The target is a bacterial SCP2 domain-containing protein, and the sequence shown may be just one domain of it. Its binding site is a mostly helical surface, rich in methionine, where hydrophobic side chains lie among a few charged ones.

Target sequence: MKKLLAGVLVSAIAFAKPVFMDAEWAKQFCEVWNNTPELVEKLGKSESWTEVPERKLFLYRKDCGPEKQIQLTIKNENGRAVCVYGGWKKDEKTDNDFLMYADTKRWLEMGRKEYGPMKAMLFGRLKFEGPRFVAMKNMGPFEAFLDKIDEVEADTSRCP

The binder is a 63-residue miniprotein that meets this site with two helices.

Starting design: SEDEKRLEDLSIELILLVQWYNEDEAKIAAGLATEKDKRENEEFKKMIKETYKKIVAAAKKVN

The two are predicted to dock like this:
Amino acid sequence: MKKLLAGVLVSAIAFAKPVFMDAEWAKQFCEVWNNTPELVEKLGKSESWTEVPERKLFLYRKDCGPEKQIQLTIKNENGRAVCVYGGWKKDEKTDNDFLMYADTKRWLEMGRKEYGPMKAMLFGRLKFEGPRFVAMKNMGPFEAFLDKIDEVEADTSRCP
Amino acid sequence: SEDEKRLEDLSIELILLVQWYNEDEAKIAAGLATEKDKRENEEFKKMIKETYKKIVAAAKKVN
Repeated sequence: MKKLLAGVLVSAIAFAKPVFMDAEWAKQFCEVWNNTPELVEKLGKSESWTEVPERKLFLYRKDCGPEKQIQLTIKNENGRAVCVYGGWKKDEKTDNDFLMYADTKRWLEMGRKEYGPMKAMLFGRLKFEGPRFVAMKNMGPFEAFLDKIDEVEADTSRCP
Repeated sequence: SEDEKRLEDLSIELILLVQWYNEDEAKIAAGLATEKDKRENEEFKKMIKETYKKIVAAAKKVN
């Protein structure tokens, strides 16, 4: 009894890696963002990106449904685009913000660099809502963002 | 080839730009476009013209 309960508790604690695109994943991805010069420095110096002081990215896995979205809040300060929040959606999407969703399979394909954001959007593999001109002017950083999707080790077999 | 891949990439870019341009045109025609949408659409027109020129140049390198 005591050994079995201890074994179950240890297993539950040891299985602490996030589910892909849950709040803990988003928190860890926010750190990945801040360690990616193509995101922090290139977007921080982009005229189109920095027209507003803050932008949010809302993401979800299409095959898990839209009900649990994560949020990344990016603040533009001193020539840097810094992620200051990664977690569950907590704010409303404005016209300055981005919503992106794709089936889990497609997210993983993009993370493996199988194709870029333009092909993904054209063929319906990545659904995109937000400032299109900003996206088109910042395709390098957009590719870097997608390339980093698989950087956080996560359980992709379950929905958040 | 690298030249063929370049031409394919430019073609994908042009098709996406035209798709987005047409969506903004539909908003304008319906009276639903914001001033931001209209400015965005003018930029798409410029990008389409620029991308087309790049496609013509890239096509010469393939043949």

All structures and binding outcomes here are computed, and none has been measured. Mutations are always in the binder, and each design is made from and compared with the current lead, initially the starting design.

Do L16→Q and E40→R leave the binder binding better or worse? L16, in helix 1, rests against target M118 and M121, while E40, in helix 2, hydrogen-bonds to the backbone of target R132.

Result: Worse, by prediction, so neither is kept. Q16 holds on to M118 but loses M121, and R40 finds no steady partner. A polar amide probably suits the methionines less than leucine does, though either mutation could be responsible.

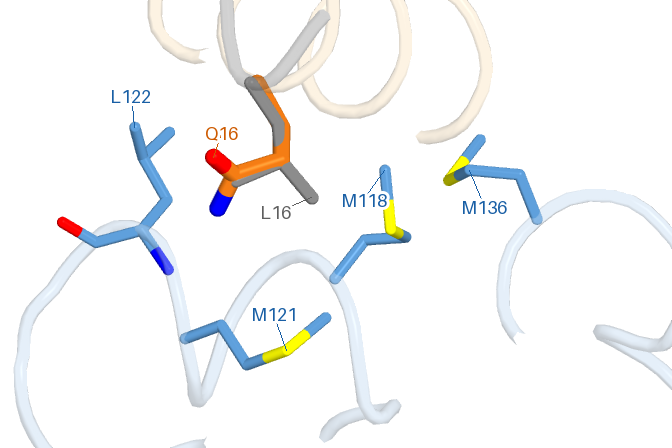
L16→Q, with the old side chain gray, the new one orange, and target M118, M121, L122 and M136 blue. These views use one predicted model apiece and draw its polar contacts as dashes; the text follows the consensus of the predictions, so the two can differ.

How is binding affected by S11→T and E23→Q, both in helix 1? S11 has no steady target contact, and E23 forms a salt bridge with target R132.

Result: Predicted binding hardly moves, and the current lead stays. T11 also makes no lasting contact, while Q23 hydrogen-bonds to R132, which may make up for the salt bridge.

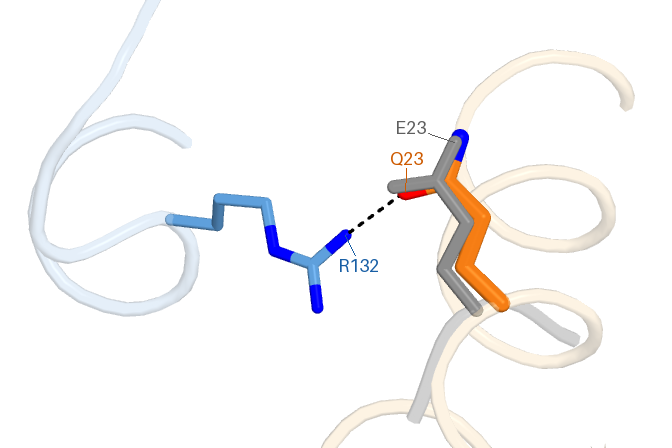
E23→Q beside target R132.

Could W20→Q cost the binder some of its grip? This helix 1 tryptophan lies against target M121, R132 and M136.

Result: No, the modelled grip stays about as before, and W20 is retained. Q20 touches only R132. Elsewhere, binder L16 gains target L122, binder K36 pairs with target E51, and binder F44 shifts from R132 to M136. These adjustments may offset the missing ring in this background.

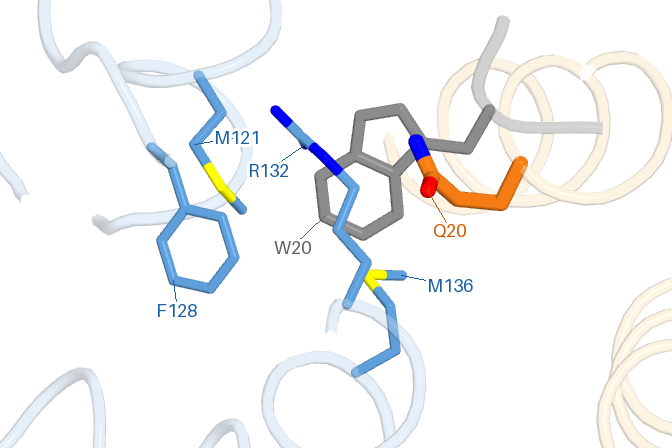
W20→Q among target M121, F128, R132 and M136.

Is the design with D24→W and E40→Y predicted to be the better binder? D24, in helix 1, only grazes target R132, whose backbone hydrogen-bonds with binder E40.

Result: No, it is predicted worse and set aside. W24 leans on R132, while Y40 hydrogen-bonds to target E51 and meets target F133. The new contacts may not repay the lost backbone bond, but the two mutations cannot be judged separately.

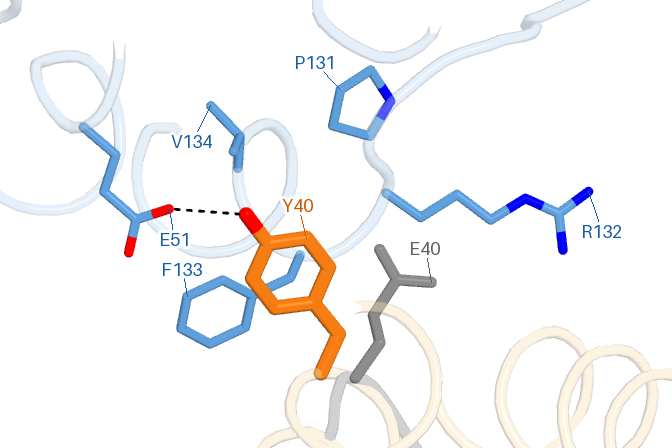
E40→Y near target E51, R132 and F133.

How would you characterise the effect of K27→E on binding? K27 sits in helix 1 with no steady contact to the target.

Result: Strongly favourable: predicted binding improves greatly, and this design becomes the current lead. E27 forms a salt bridge with target R132, so the likely reason is a negative charge replacing a positive one within the arginine's reach. Binder W20 also gains target A135 and M139, and binder K36 pairs with target E51, although binder L16 loses target M121.

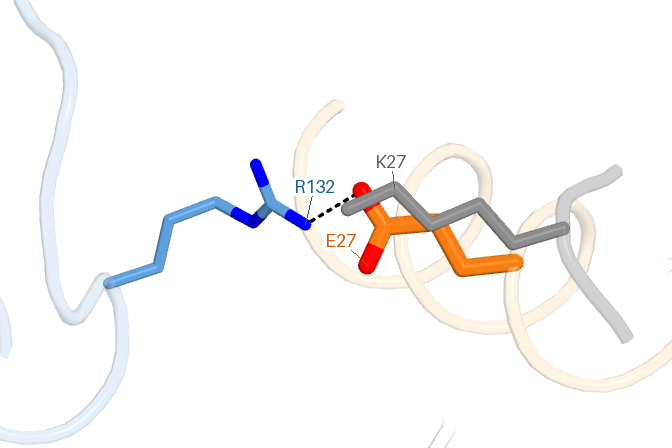
K27→E beside target R132.

Would you expect E23→Q and D24→G to loosen the binder's hold? In the current lead, both helix 1 residues form salt bridges with target R132.

Result: No, the predicted hold tightens, and both mutations join E27 in the current lead. Q23 and G24 merely brush R132, while binder M47 moves from target M136 to F133. These contacts do not readily explain the gain. Perhaps, with E27 serving the arginine, more acids nearby mostly repel one another.

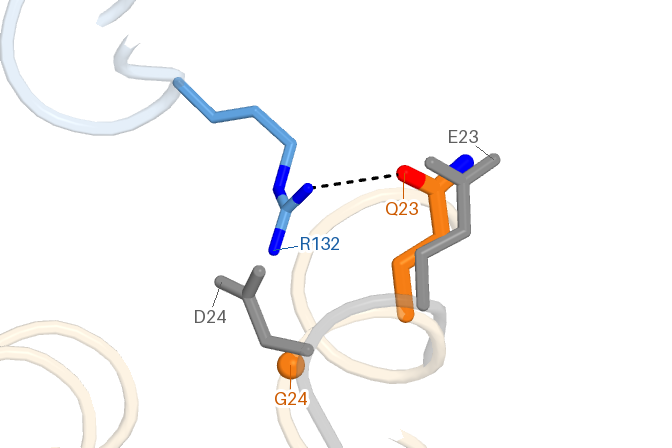
E23→Q and D24→G beside target R132.

Does W20→F leave binding better or worse than in the current lead? W20 now nestles among target M121, F128, R132, A135, M136 and M139.

Result: Worse in the prediction, so tryptophan stays. F20 reaches only R132 and M136. Binder L16 gains target M121 and binder Q23 settles against R132, but binder M47 loses target F133. The smaller ring probably cannot fill the broader patch that tryptophan now covers.

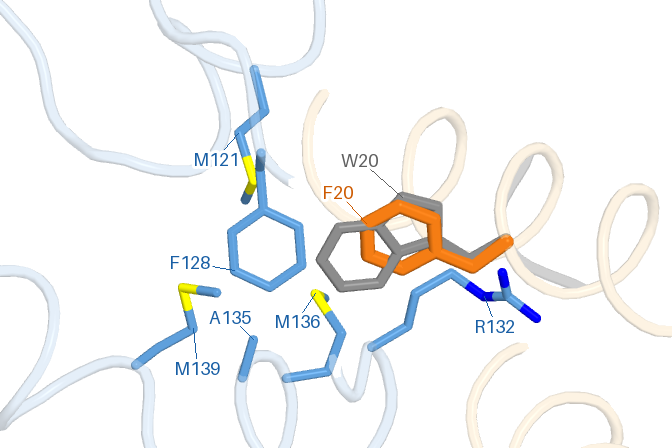
W20→F among target M121, F128, R132, A135, M136 and M139.

What do Q23→E and F44→V do to binding? Q23 lightly touches target R132, and F44, in helix 2, presses against target R132, F133 and M136.

Result: Predicted binding falls sharply, and the pair is dropped. E23 regains its salt bridge, but V44 scarcely reaches F133, and binder M47 loses that residue. Removing the aromatic ring plausibly leaves a gap, though the restored charge may contribute too.

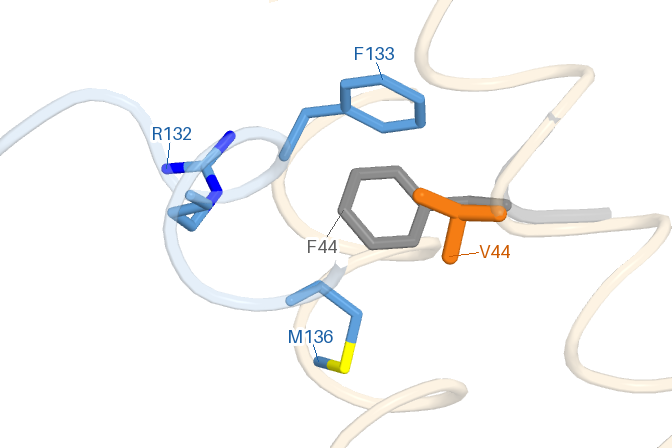
F44→V facing target R132, F133 and M136.

Could I12→M and E43→K weaken the binder's grip? I12, in helix 1, contacts target M118, K119 and L122, while E43, in helix 2, lies against target F133.

Result: Yes, the computed grip loosens greatly, and neither is kept. M12 retains K119 and L122 but loses M118. K43 still meets F133, while binder M47 loses target K137. Poorer fit at position 12, added positive charge near the target's basic residues, or both could explain it.

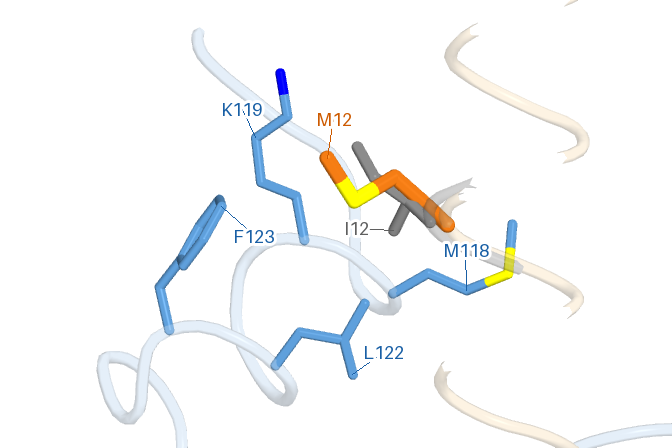
I12→M among target M118, K119, L122 and F123.

Is the design with Q23→Y and E40→Y predicted to bind better? Q23 skims target R132, and E40 now rests on target F133, close to the like charge of target E51.

Result: No, it is predicted far worse, so the current lead stands. Y23 lies against R132, and Y40 keeps F133 while hydrogen-bonding to E51. Binder M47 also gains target M136. These apparently helpful contacts do not explain the loss.

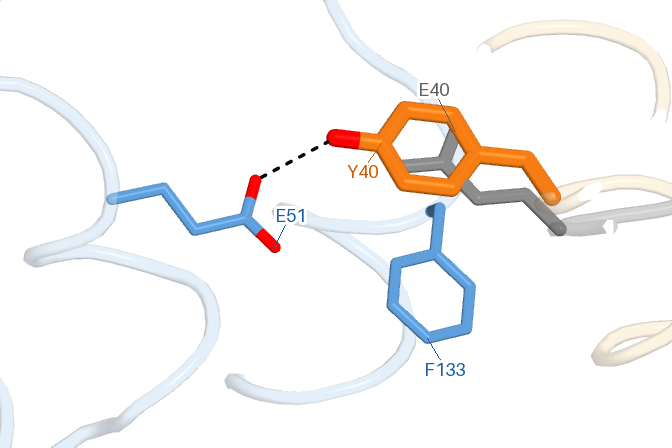
E40→Y near target E51 and F133.

How would you describe the effect of I55→V on binding? I55, in helix 2, has no regular contact with the target.

Result: Neutral: predicted binding is essentially unaltered, and the mutation is not carried forward. V55 also stays off the target, which probably explains the tolerance. Binder M47 loses target K137 at little apparent cost.

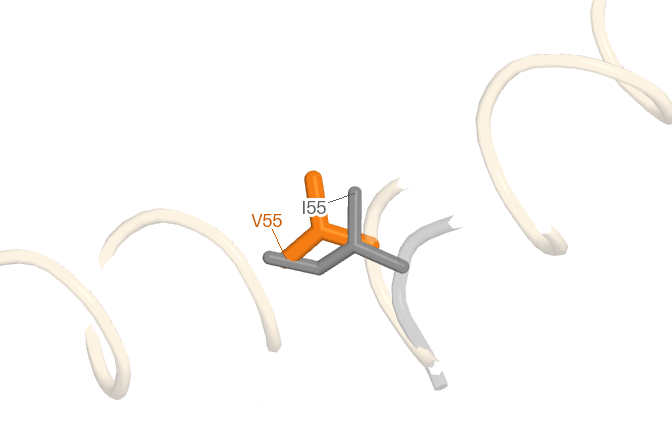
I55→V, with no target residue close enough to be drawn.

Would you expect E8→D and E40→M to loosen the hold? E8, in helix 1, forms a salt bridge with target K119, and E40 touches target F133 near target E51.

Result: Yes, the modelled hold becomes much looser, and both glutamates stay. D8 has no steady partner, probably because aspartate is too short to reach the lysine. M40 keeps F133 and removes the like-charge pairing. The broken salt bridge is a plausible cause, but it is not tested alone.

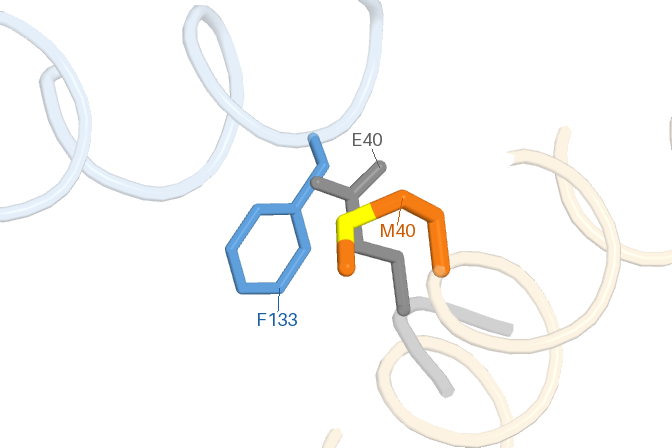
E40→M beside target F133.

Does E13→W make the binder bind better or worse? E13, in helix 1, lies along target M118.

Result: Worse, as computed, so it is not adopted. W13 spreads over target M118, M136 and M139. However, binder L16 loses M136, and binder M47 trades target F133 and K137 for M136. The bulky ring seems to gain its contacts by disturbing those of other residues.

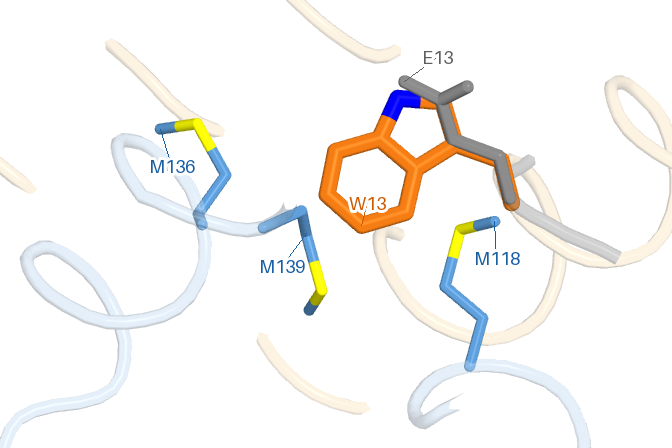
E13→W facing target M118, M136 and M139.

How is binding affected by W20→V? The tryptophan spans target M121, F128, R132, A135, M136 and M139.

Result: Negatively, in the prediction, and W20 remains. V20 touches only R132, and binder M47 slides from target F133 to M136. As with phenylalanine, hydrophobic character alone seems insufficient. Glutamine may have been tolerated in the starting design because W20 covered less of the target there.

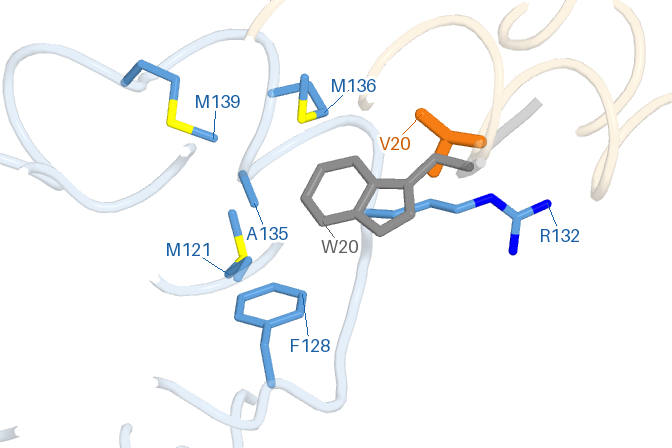
W20→V among target M121, F128, R132, A135, M136 and M139.

Could L17→P cost the binder any grip? L17 sits midway along helix 1, against target M136.

Result: Yes, the predicted grip is far weaker, and leucine stays. P17 touches target M118 and M136, and binder L16 and M47 gain methionine contacts. Yet along the helix, E8 loses target K119, I12 loses M118 and W20 loses M139. Proline lacks the backbone hydrogen-bond donor a helix needs, so it probably distorts this whole face.

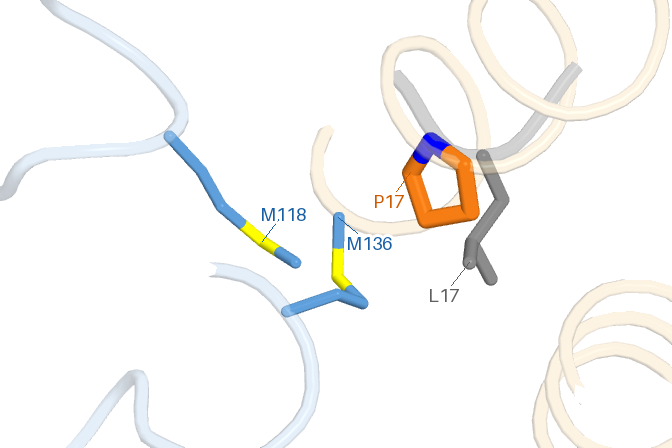
L17→P near target M118 and M136.

Is a design combining L17→P with E43→I predicted to beat the current lead? L17 contacts target M136, and E43 contacts target F133.

Result: No, it is predicted far worse and discarded. P17 again meets target M118 and M136, and I43 keeps F133. Binder D9 takes over from E8 at target K119, while binder I12 and L16 lose M118. Proline alone does comparable damage, making it the likely cause.

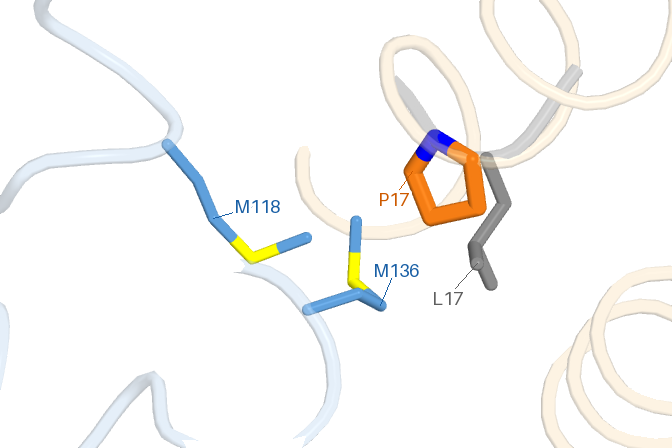
L17→P in the paired design, near target M118 and M136.

What is the effect of E27→V on binding? E27 forms a salt bridge from helix 1 to target R132.

Result: Unfavourable: predicted binding suffers, so E27 is kept. V27 makes no lasting target contact, and binder W20 loses target M139. Neither valine nor lysine can pair with arginine, which supports the idea that this position benefits from a negative charge.

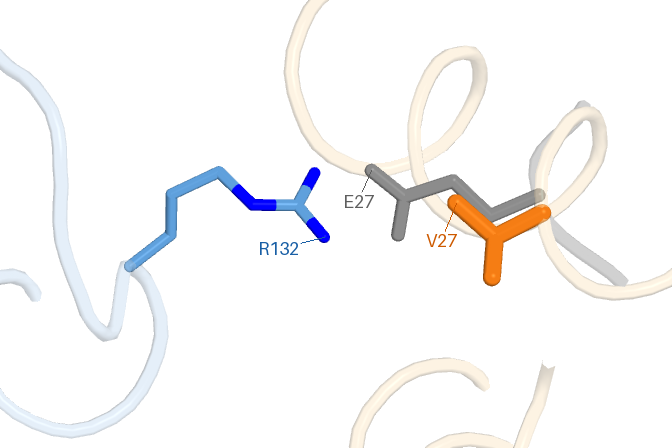
E27→V beside target R132.

Would you expect Q19→S to loosen the hold? Q19, in helix 1, makes only glancing contact with target L122.

Result: No, the computed hold is about unchanged, and the current lead stays. S19 has no steady target contact, and binder M47 loses target K137. Glutamine's light touch apparently contributes little.

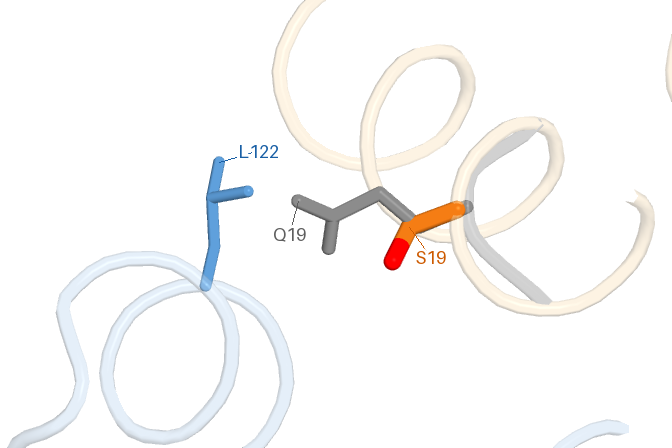
Q19→S near target L122.

Do Q23→W and E43→L leave binding better or worse? Q23 just reaches target R132, and E43 rests against target F133.

Result: Far worse, by prediction, and neither is kept. W23 lies against R132 and L43 still meets F133, so the contacts offer no clear explanation. Bulk at position 23 or loss of the acid at position 43 could be involved.

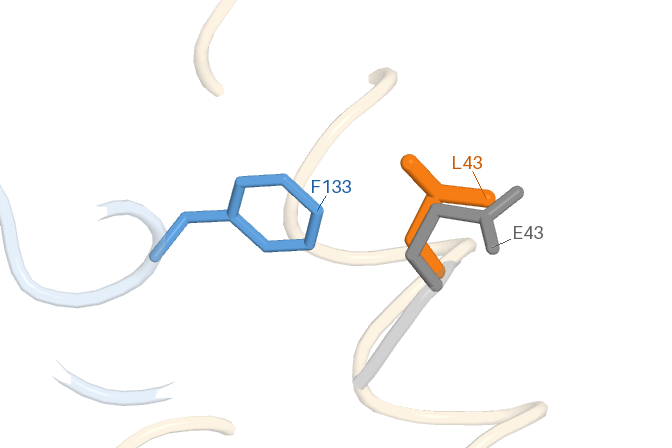
E43→L beside target F133.

The best design overall carries E23→Q, D24→G and K27→E. It is predicted to bind far better than the starting design, and its interface is modelled with confidence.

Final design: SEDEKRLEDLSIELILLVQWYNQGEAEIAAGLATEKDKRENEEFKKMIKETYKKIVAAAKKVN

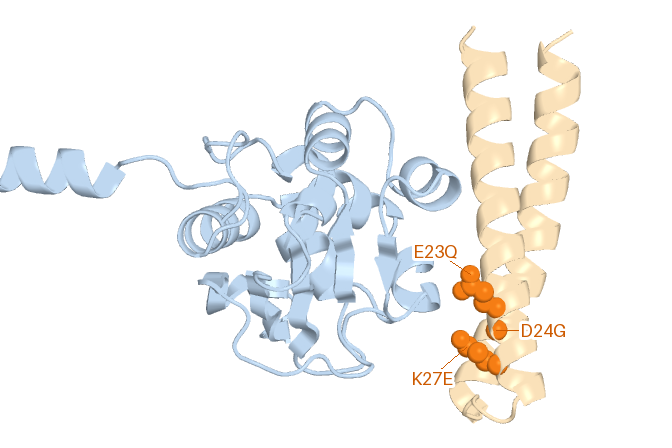
The whole final complex, with the target pale blue, the binder pale orange and the side chains that differ from the start as orange spheres.

Against this target, the predictions favour a well-fitted hydrophobic face with complementary charges around it. On binder helix 1, I12, I15, L16 and L17 cover target M118, L122 and M136, while tryptophan at position 20 serves better than phenylalanine or valine. On helix 2, the aromatic F44 and the flexible M47 gather around target F133. The best-supported charge is glutamate at binder position 27, facing target R132. Binder E8 and K36 add salt bridges to target K119 and E51, respectively. With E27 present, glutamine and glycine at positions 23 and 24 are favoured as a pair over the original acids.

The predictions argue against proline at binder position 17, tryptophan at 13, and lysine or valine at 27. They also favour keeping binder E8, I12, L16, E40, E43 and F44 and avoiding large aromatics at 23 and 24, although that evidence comes only from paired mutations. Positions 11, 19 and 55 tolerate the modest changes tried. Extra contact alone does not ensure better predicted binding: what appears to count is side chains that fit together on an unbroken helix, with an acid well placed for target R132.